An aspartate on a helix of bacterial acylphosphatase sits where the heavy and light chains of our starting antibody Fv meet the target. All the structures and binding effects that follow, however plausible, are computed predictions and have not been measured.

Target: MPQLFTITGRVQGVGFRAFTKDVAEEIGIRGWVRNRADGSVEALADGDLDAFEARLRKGPPASRVEGVTRTPSDEPVGDGFAIRR

Starting Fv: VH: QVHLVQSGSELKKPGASVKVSCKASGYTFTKYRMKWVRQAPGQGLEWMGWILPRTGKTAYAQGFTGRFVFSLDTSVDTAFLEISSLKTEDTGIYYCATDVTNRGEEIPQSSANFAVWGRGTLVTVSS VL: QSVLTQPPSASGTPGQSVNISCSGSSSDIEYAYVYWYQQLPGTAPKLLIYRNNQRPSGVPDRFSGSKSDTSASLAISGLRSEDEADYYCATLDVNGPAVLFGGGTKLTVL

Backbone model:
């Protein structure tokens, strides 16, 4: 089942979406990632979600991740992983 | 029920090749990684890598990036491990494993989750 | 190469409790879940604990797991002779797609 991730902290303007897409392609995650207006990053993901979470908790070098939460989602996932606006 | 049935033991000489099979049943083969683990005689478990059947994507542990090849035949839900240029150090039991439980319940997908294991294939490499 | 360290052996008598430790780098164990596997003599390993402290169906509650920032522990209470086995921890390497196994702990029940 796909899950919706919310990543909080210093996570925008630090290459987080590009990092997330790179991780997703490396481990075969389907879904998307986007910035939210409240400063968080949001991702829909299906696949090895525990590996995805662990990589996101570390984040890219310029980031400081303060929280990662995930909730089940009914949203269908496509075949790849995209950055959305 | 989820089952992983592995091919029988192999006795080989150094320099030969071997292909171990792992036939899966009881779940959607293309949705879950197939994982491979080696255990040398009297030693611990070594993660070798995984293959994701949906895409064919692989990951290999550092020591397994050369002579070890994972492959699939999705028409018969079977994963393969091929080892070329066999060395005596390759002697051991080779396990396949997957994330899916026999009740299909709840244990999350994870590359570190080895929920169902094959019984192992002993490969002996000796002169 | 292995970043997960376990004691090579542990022992106890029937009815006692034992803990088996698993230590590694703070980034691996802090950010990733820990799994435990039991391997009875002559058999394939079996999932014992997933996601730090969860038991699959069929695993008795005398097996329990815990985790701190840099270490995890498997506790076995009410030891029985059938608990004599090798025990392995596992986690993800947070720098890539790799999985790490501990070196294993041979538990003897005296």
């Amino acid at each position: 089942m796909p899950q919706l991730f919310t990543i909080t902290g210093r996570v925008q303007g630090v290459g987080f979406r590009a990092f997330t897409k790179d991780v997703a392609e490396e481990i075969g995650i389907r879904g998307w990632v986007r910035n939210r207006a409240d400063g968080s990053v949001e991702a829909l993901a299906d696949g090895d979600l525990d590996a995805f979470e662990a990589r996101l908790r570390k984040g890219p070098p310029a980031s400081r991740v303060e929280g990662v939460t995930r909730t089940p989602s009914d949203e269908p996932v496509g075949d790849g992983f995209a950055i959305r606006r | 029920q989820v089952h992983l049935v592995q091919s029988g033991s192999e006795l080989k000489k150094p320099g030969a090749s071997v292909k171990v099979s792992c036939k899966a049943s009881g779940y959607t083969f293309t949705k879950y990684r197939m994982k491979w683990v080696r255990q040398a005689p009297g030693q611990g478990l070594e993660w070798m890598g995984w293959i994701l059947p949906r895409t064919g994507k692989t990951a290999y542990a550092q020591g397994f990036t050369g002579r070890f090849v994972f492959s699939l035949d999705t028409s018969v839900d079977t994963a393969f491990l091929e080892i070329s240029s066999l060395k005596t150090e390759d002697t051991g039991i080779y396990y396949c494993a997957t994330d899916v439980t026999n009740r299909g319940e709840e244990i999350p997908q994870s590359s570190a989750n080895f929920a169902v294991w094959g019984r192992g294939t002993l490969v002996t490499v000796s002169s | 190469q292995s970043v997960l360290t376990q004691p090579p052996s542990a022992s106890g008598t029937p009815g006692q409790s034992v803990n088996i430790s698993c230590s590694g780098s703070s980034s691996d164990i802090e950010y990733a879940y820990v799994y435990w596997y039991q391997q009875l003599p002559g058999t394939a390993p079996k999932l014992l604990i997933y996601r730090n402290n969860q038991r699959p169906s069929g695993v008795p509650d005398r097996f329990s797991g815990s985790k701190s920032d840099t270490s995890a522990s498997l506790a076995i209470s009410g030891l029985r002779s059938e608990d004599e086995a090798d025990y392995y921890c596992a986690t993800l390497d947070v720098n890539g797609p790799a999985v790490l196994f501990g070196g294993g702990t041979k538990l003897t029940v005296l």

Binder residues carry H: or L: for the heavy or light chain, and target residues have no prefix. Numbering runs sequentially along each chain. The aspartate is Asp50: it forms a salt bridge with L:Arg51, accepts a hydrogen bond from L:Tyr35, and lies against L:Tyr33 and H:Ser110. Each mutant is built from the incumbent, the best design so far, and its edits are kept only if it improves on that design.

## Mutant 1

H:S110R/H:S111G changes neighboring serines in CDR-H3. H:Ser110 rests against Asp50, while H:Ser111 hydrogen-bonds to Asp48 through both backbone and side chain. As far as binding the target goes, the pair is predicted to be highly detrimental. No reliable bound arrangement emerges. Arginine may be too bulky here, and glycine removes a hydroxyl while making the loop more flexible.

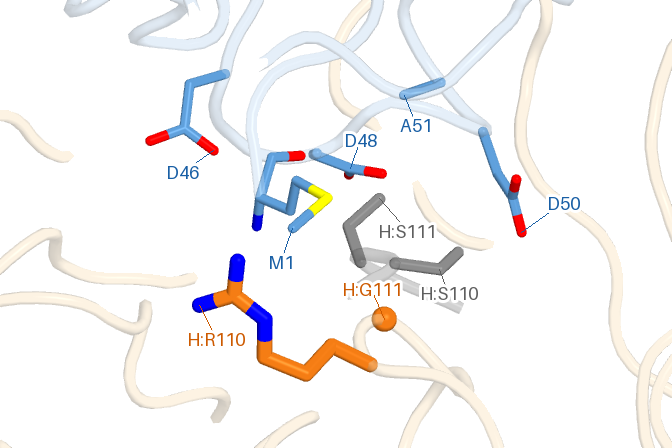
H:S110R/H:S111G laid onto the incumbent's pose, with old side chains gray, new ones orange, and target residues including Asp48 and Asp50 blue. These views use one predicted model apiece and draw its polar contacts as dashes; some don't hold up in repeat predictions, and the text doesn't count them.

## Mutant 2

H:S110A/L:P97A trims the serine beside Asp50 and replaces a CDR-L3 proline that grazes Glu26, Ile27 and Arg55. Predicted binding after these edits is much weaker, and the Fv's placement becomes uncertain. Proline restricts the backbone, so it may matter more for loop shape than its light contacts suggest.

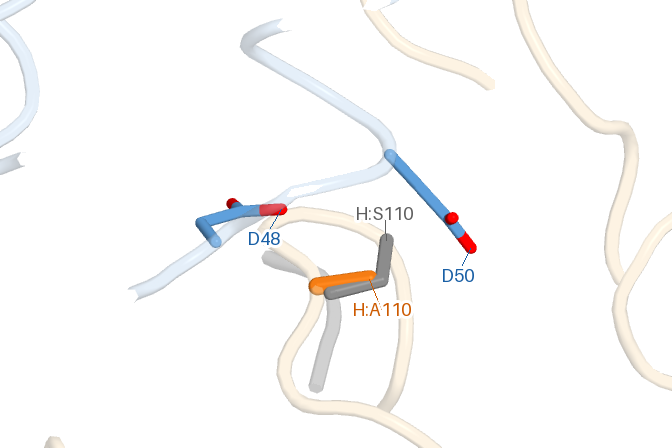
H:S110A with target Asp48 and Asp50.

## Mutant 3

H:S110Y/L:Y31W enlarges the same serine and the CDR-L1 tyrosine that lies against Arg57 and Lys58. Modelled binding by this mutant trails far behind that of the incumbent. There is no dependable complex to inspect, but either larger ring could crowd the interface.

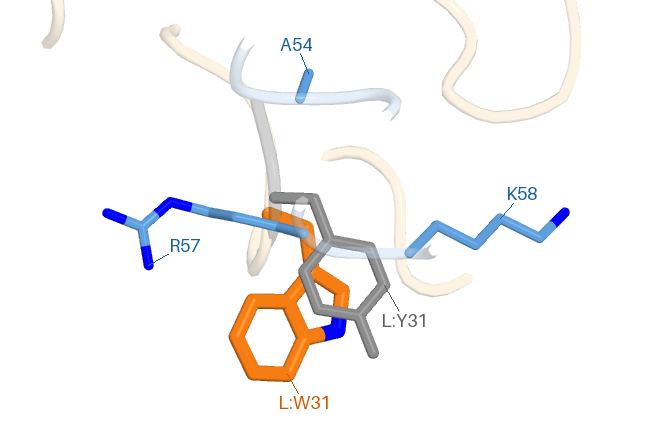
L:Y31W laid onto the incumbent's pose, with target Ala54, Arg57 and Lys58.

## Mutant 4

H:W50K/L:Y31Q replaces the CDR-H2 tryptophan covering Ile27 and the tyrosine on Arg57 and Lys58. The mutant's predicted grip on the target loosens sharply, leaving no well-defined complex. Flexible polar side chains probably substitute poorly for rings that cover an isoleucine and the hydrocarbon stems of basic residues.

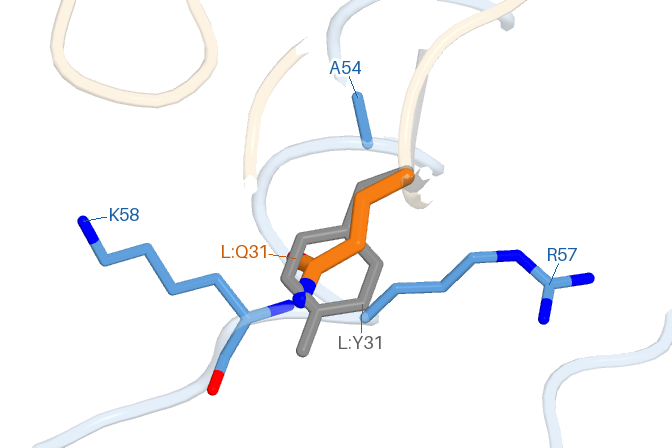
L:Y31Q with target Ala54, Arg57 and Lys58.

## Mutant 5

H:Q109S/H:S111G shortens the CDR-H3 glutamine touching Gly47 and removes the serine side chain bonded to Asp48. As a variant of the incumbent, this is predicted to be a weaker binder. Its contacts cannot be assigned with confidence, though a missing hydroxyl and a floppier loop are plausible costs.

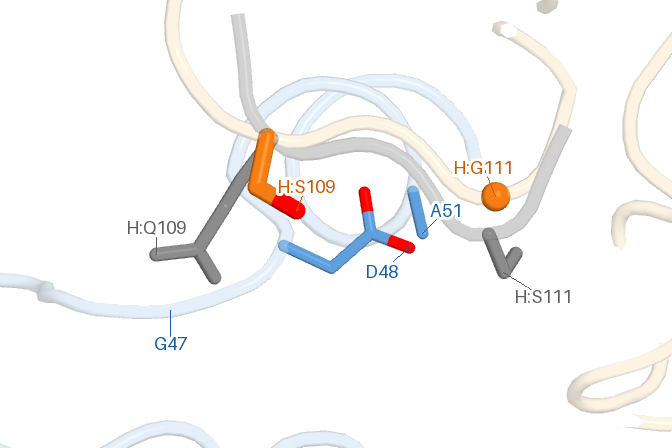
H:Q109S/H:S111G with target Gly47, Asp48 and Ala51.

## Mutant 6

L:A32I/L:Y33K alters CDR-L1, where the alanine brushes Ala54 and the tyrosine leans on Asp50. For binding the target, the pair is computed to be about neutral, so the incumbent stays. L:Ile32 still only brushes Ala54, and L:Lys33 lies against Asp50 without a salt bridge. H:Ser110 loses its contact with Asp50, L:Tyr35 its hydrogen bond there, and L:Tyr31 its contact with Lys58. The contacts do not explain why these losses cost so little.

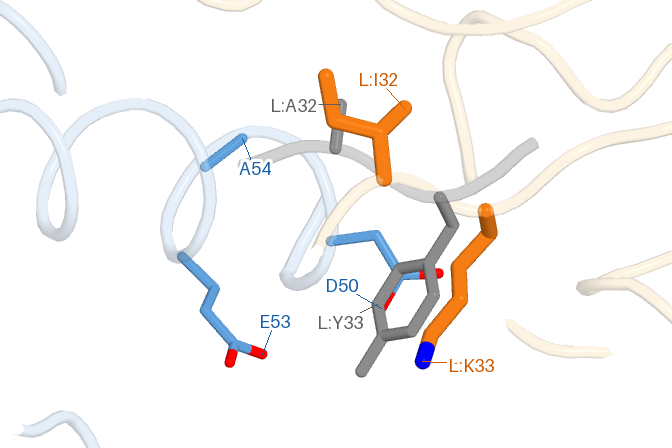
L:A32I/L:Y33K with target Asp50, Glu53 and Ala54.

## Mutant 7

H:P108R/L:Y31A replaces a CDR-H3 proline that just reaches Asp50 and removes the ring lying on Arg57 and Lys58. Binding after these edits is expected to be far weaker, with no convincing docked structure. Alanine cannot supply the tyrosine's surface, and losing proline may also reshape the heavy-chain loop.

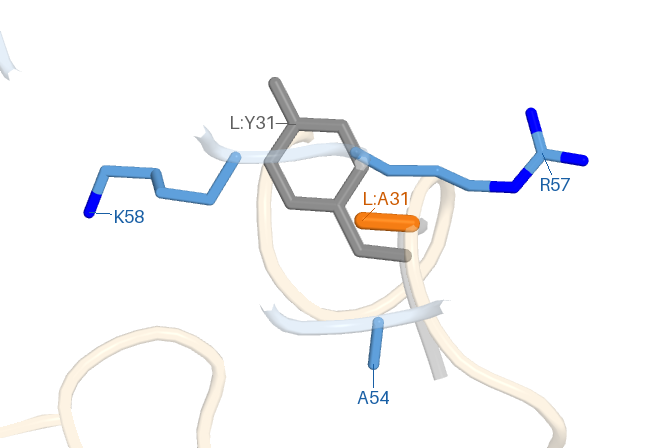
L:Y31A with target Ala54, Arg57 and Lys58.

## Mutant 8

H:F114M/L:L92N changes a CDR-H3 phenylalanine with no persistent target contact and a CDR-L3 leucine touching Ala51. Predicted binding by this mutant surpasses that of the incumbent, and both edits are carried forward.

H:Met114 likewise makes no lasting contact, and L:Asn92 still touches Ala51. The differences lie elsewhere: L:Val94 now presses on Ala54 and L:Pro97 on Glu26, while H:Arg54 no longer packs against Arg30. CDR-L3 seems to settle more closely onto the target's helices, although we cannot tell which edit is responsible.

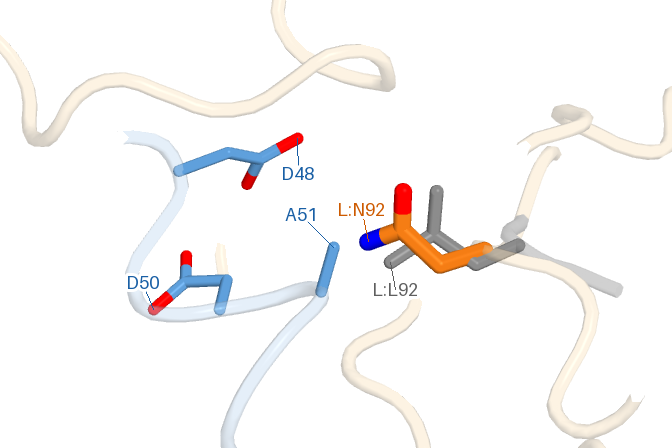
L:L92N with target Asp48, Asp50 and Ala51.

## Mutant 9

L:Y31W/L:N95Q enlarges the ring on Arg57 and Lys58 and lengthens the CDR-L3 amide that hydrogen-bonds to Lys58. The modelled grip on the target loosens. L:Trp31 keeps the tyrosine's partners, but L:Gln95 touches Lys58 without the hydrogen bond. The extra methylene may put the amide out of position.

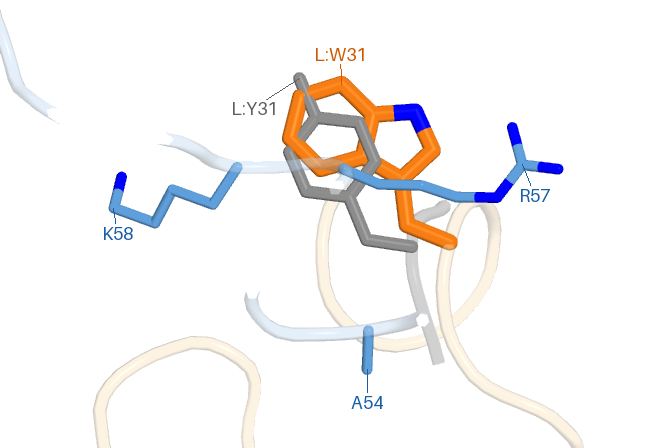
L:Y31W with target Ala54, Arg57 and Lys58.

## Mutant 10

L:Y33R/L:G96D replaces a tyrosine that, in the current incumbent, lies against Asp50 and Glu53 and hydrogen-bonds to the latter. The CDR-L3 glycine skims Glu26 and Arg55. This variant is predicted to be a weaker binder than the incumbent.

L:Arg33 forms salt bridges with Asp50 and Glu53 but also approaches the positive Arg70, and L:Asp96 only skims Arg55. L:Tyr31 gains contact with Ala54, while H:Ser110 loses Asp50 and L:Pro97 loses Glu26. Repulsion or a disturbed CDR-L3 may outweigh the new salt bridges.

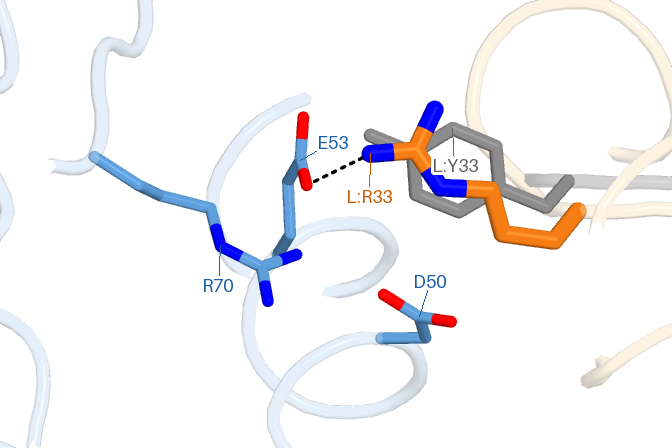
L:Y33R with target Asp50, Glu53 and Arg70.

## Mutant 11

L:Y31E/L:D93Q puts an acid in place of the tyrosine on Arg57 and Lys58 and neutralizes a CDR-L3 aspartate in marginal contact with Arg55. In terms of predicted binding, the pair is strongly detrimental, and no trustworthy pose remains. Offering those basic residues an opposite charge apparently fails to make up for losing the ring and the aspartate.

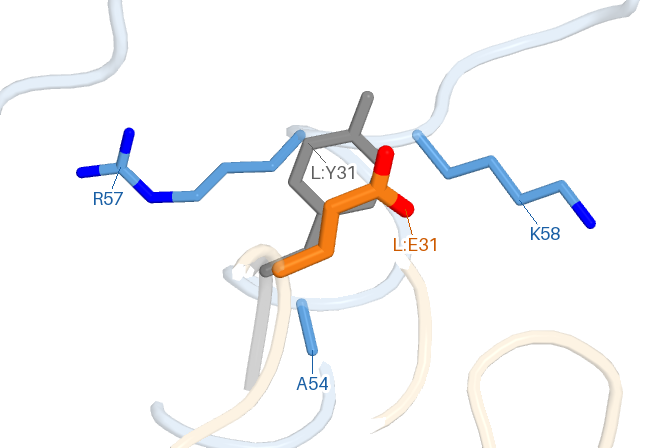
L:Y31E laid onto the incumbent's pose, with target Ala54, Arg57 and Lys58.

## Mutant 12

H:K57H/L:Y31N changes that tyrosine along with a CDR-H2 lysine, which hydrogen-bonds to the Glu25 backbone and lies along Glu26 and Gly28. Computed binding after these edits is weaker. H:His57 makes no consistent contact, and L:Asn31 keeps Arg57 but loses Lys58. Both replacements seem to lack the necessary reach.

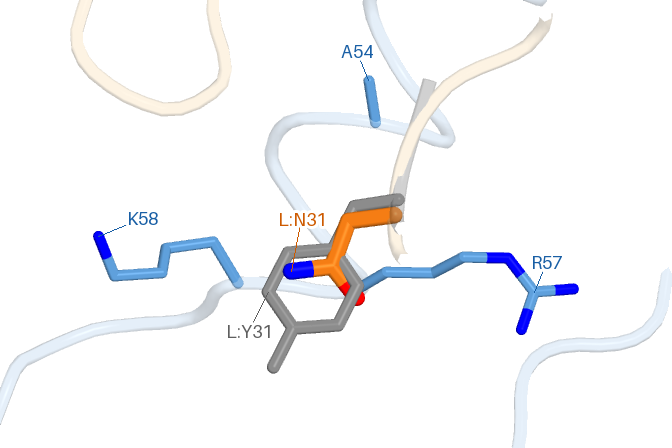
L:Y31N with target Ala54, Arg57 and Lys58.

## Mutant 13

L:Y33V/L:N95G removes the tyrosine beside Asp50 and Glu53 and the asparagine bonded to Lys58. Binding by this mutant is predicted to fall far short of the incumbent's. Its bound geometry is unresolved, but neither new residue has a side chain that can hydrogen-bond, which probably contributes.

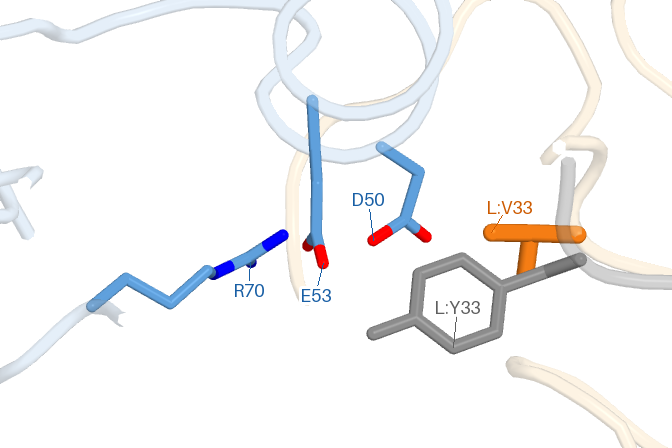
L:Y33V with target Asp50, Glu53 and Arg70.

## Mutant 14

L:R51S/L:P97A replaces the CDR-L2 arginine that pairs with Asp50, close to Arg70, and the proline resting on Glu26. The expected grip on the target loosens greatly, and the Fv has no clear placement. Loss of the salt bridge and relaxation of CDR-L3 are both likely causes.

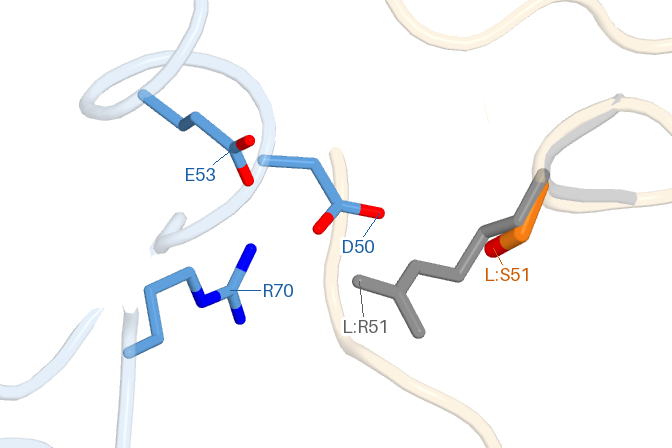
L:R51S laid onto the incumbent's pose, with target Asp50, Glu53 and Arg70.

## Mutant 15

H:S110A/L:R51H changes the serine touching Asp50 and the arginine salt-bridged to it. As a variant of the incumbent, this is a weaker binder in the predictions. Both new residues still touch Asp50, and H:Arg54 gains a salt bridge with Asp79. However, L:His51 offers Asp50 only a hydrogen bond in place of the salt bridge, suggesting that a full positive charge suits this position better.

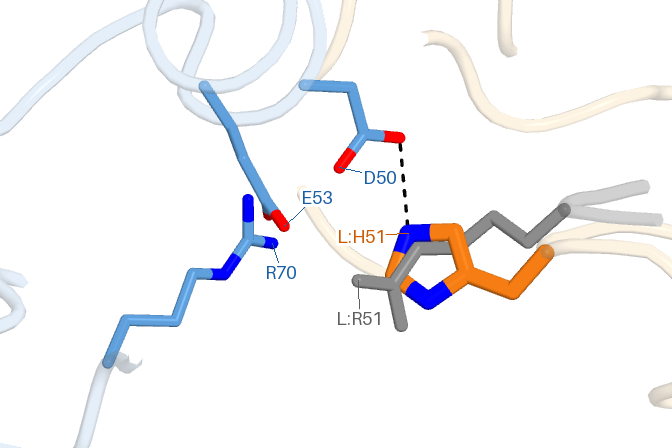
L:R51H with target Asp50, Glu53 and Arg70.

## Mutant 16

H:S110K/H:S111Y enlarges the serines facing Asp50 and Asp48. As far as modelled binding goes, the pair is severely detrimental. No credible complex results, perhaps because this stretch of CDR-H3 runs too close to the target to admit large side chains.

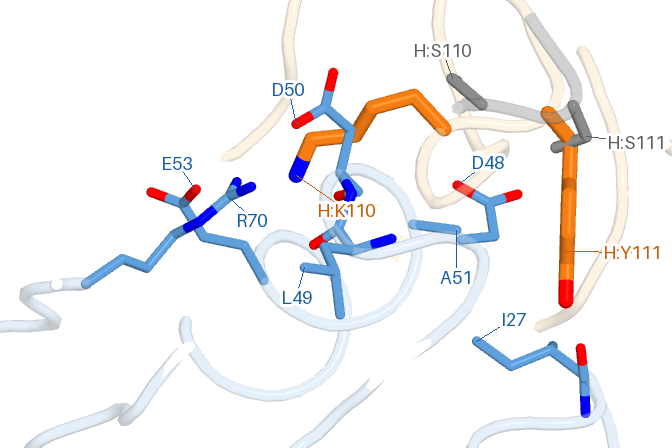
H:S110K/H:S111Y laid onto the incumbent's pose, with target residues including Ile27, Asp48, Asp50 and Glu53.

## Mutant 17

L:N95T/L:P97S replaces the asparagine bonded to Lys58 and the proline against Glu26. Predicted binding after these edits is much weaker, and the new contacts are uncertain. Threonine may not reach the lysine, and serine lacks proline's restraint on the backbone.

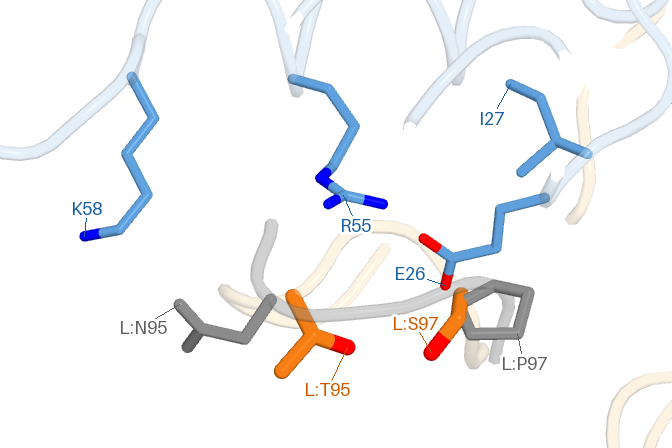
L:N95T/L:P97S with target Glu26, Ile27, Arg55 and Lys58.

## Mutant 18

H:R33N/H:Q109G shortens the CDR-H1 arginine that hydrogen-bonds to the Ile27 backbone and removes a glutamine side chain that now only grazes the stretch from Gly47 to Asp50. Computed binding by this mutant exceeds that of the incumbent, and both edits are kept.

The new residues make little contact: H:Asn33 brushes Asp48, and H:Gly109 brushes Gln3 and Arg70. Asp48, however, changes partners, losing its hydrogen bonds to H:Ser111 and gaining a salt bridge with H:Lys35, despite now lying near the negative H:Asp99. H:Ser110 comes off Asp50, and H:Arg54 packs against Arg30 again. Removing the arginine may let Asp48 approach the lysine, or glycine may let CDR-H3 shift. The paired edits do not separate these explanations.

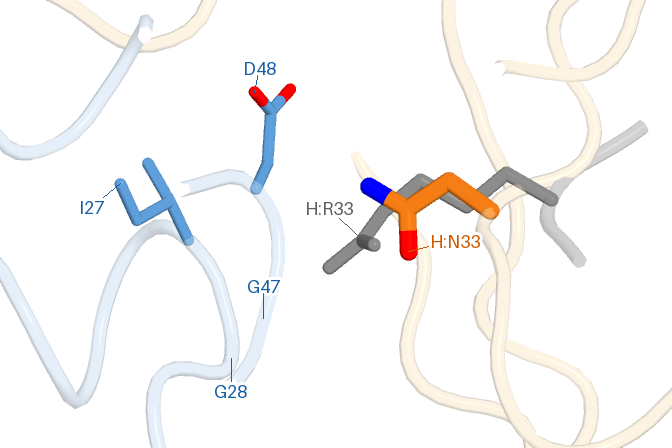
H:R33N with target Ile27, Gly28, Gly47 and Asp48.

## The resulting design

Mutant 18 is the best design overall. It carries H:R33N/H:Q109G/H:F114M/L:L92N and is predicted to bind far better than the starting Fv, with a confidently modelled interface.

Final Fv: VH: QVHLVQSGSELKKPGASVKVSCKASGYTFTKYNMKWVRQAPGQGLEWMGWILPRTGKTAYAQGFTGRFVFSLDTSVDTAFLEISSLKTEDTGIYYCATDVTNRGEEIPGSSANMAVWGRGTLVTVSS VL: QSVLTQPPSASGTPGQSVNISCSGSSSDIEYAYVYWYQQLPGTAPKLLIYRNNQRPSGVPDRFSGSKSDTSASLAISGLRSEDEADYYCATNDVNGPAVLFGGGTKLTVL

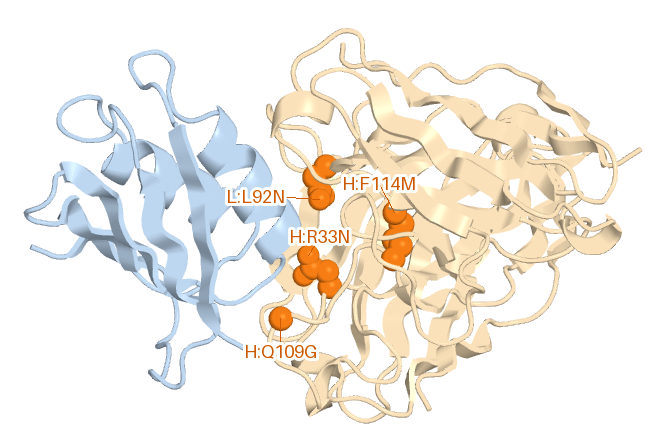
The whole final complex, with the target pale blue, the binder pale orange, and side chains that differ from the start as orange spheres.

What does this target want from a binder? Every mutant pairs its edits, so preferences at single positions are inferences. At the acidic center of the site, the predictions favor well-placed positive charges, L:Arg51 for Asp50 and H:Lys35 for Asp48, supported by tyrosine hydrogen bonds from L:Tyr35 to Asp50 and L:Tyr33 to Glu53. On the flanks they favor aromatic surfaces, L:Tyr31 over Arg57 and Lys58 and H:Trp50 over Ile27, with the long H:Lys57 reaching the Glu25 backbone. In CDR-L3 they favor the short amide of L:Asn95 at Lys58, the ring of L:Pro97 at Glu26, and a loop shape that lets the L:Val94 and L:Gly96 backbones bond to Arg55.

The predictions disfavor bulk at H:Ser110 and H:Ser111, replacing L:Tyr31 or L:Pro97, and trading a tyrosine for a charge merely because an opposite charge lies nearby. They favor keeping the main contacts while adjusting neighboring residues, which appears to let existing side chains fit the target better.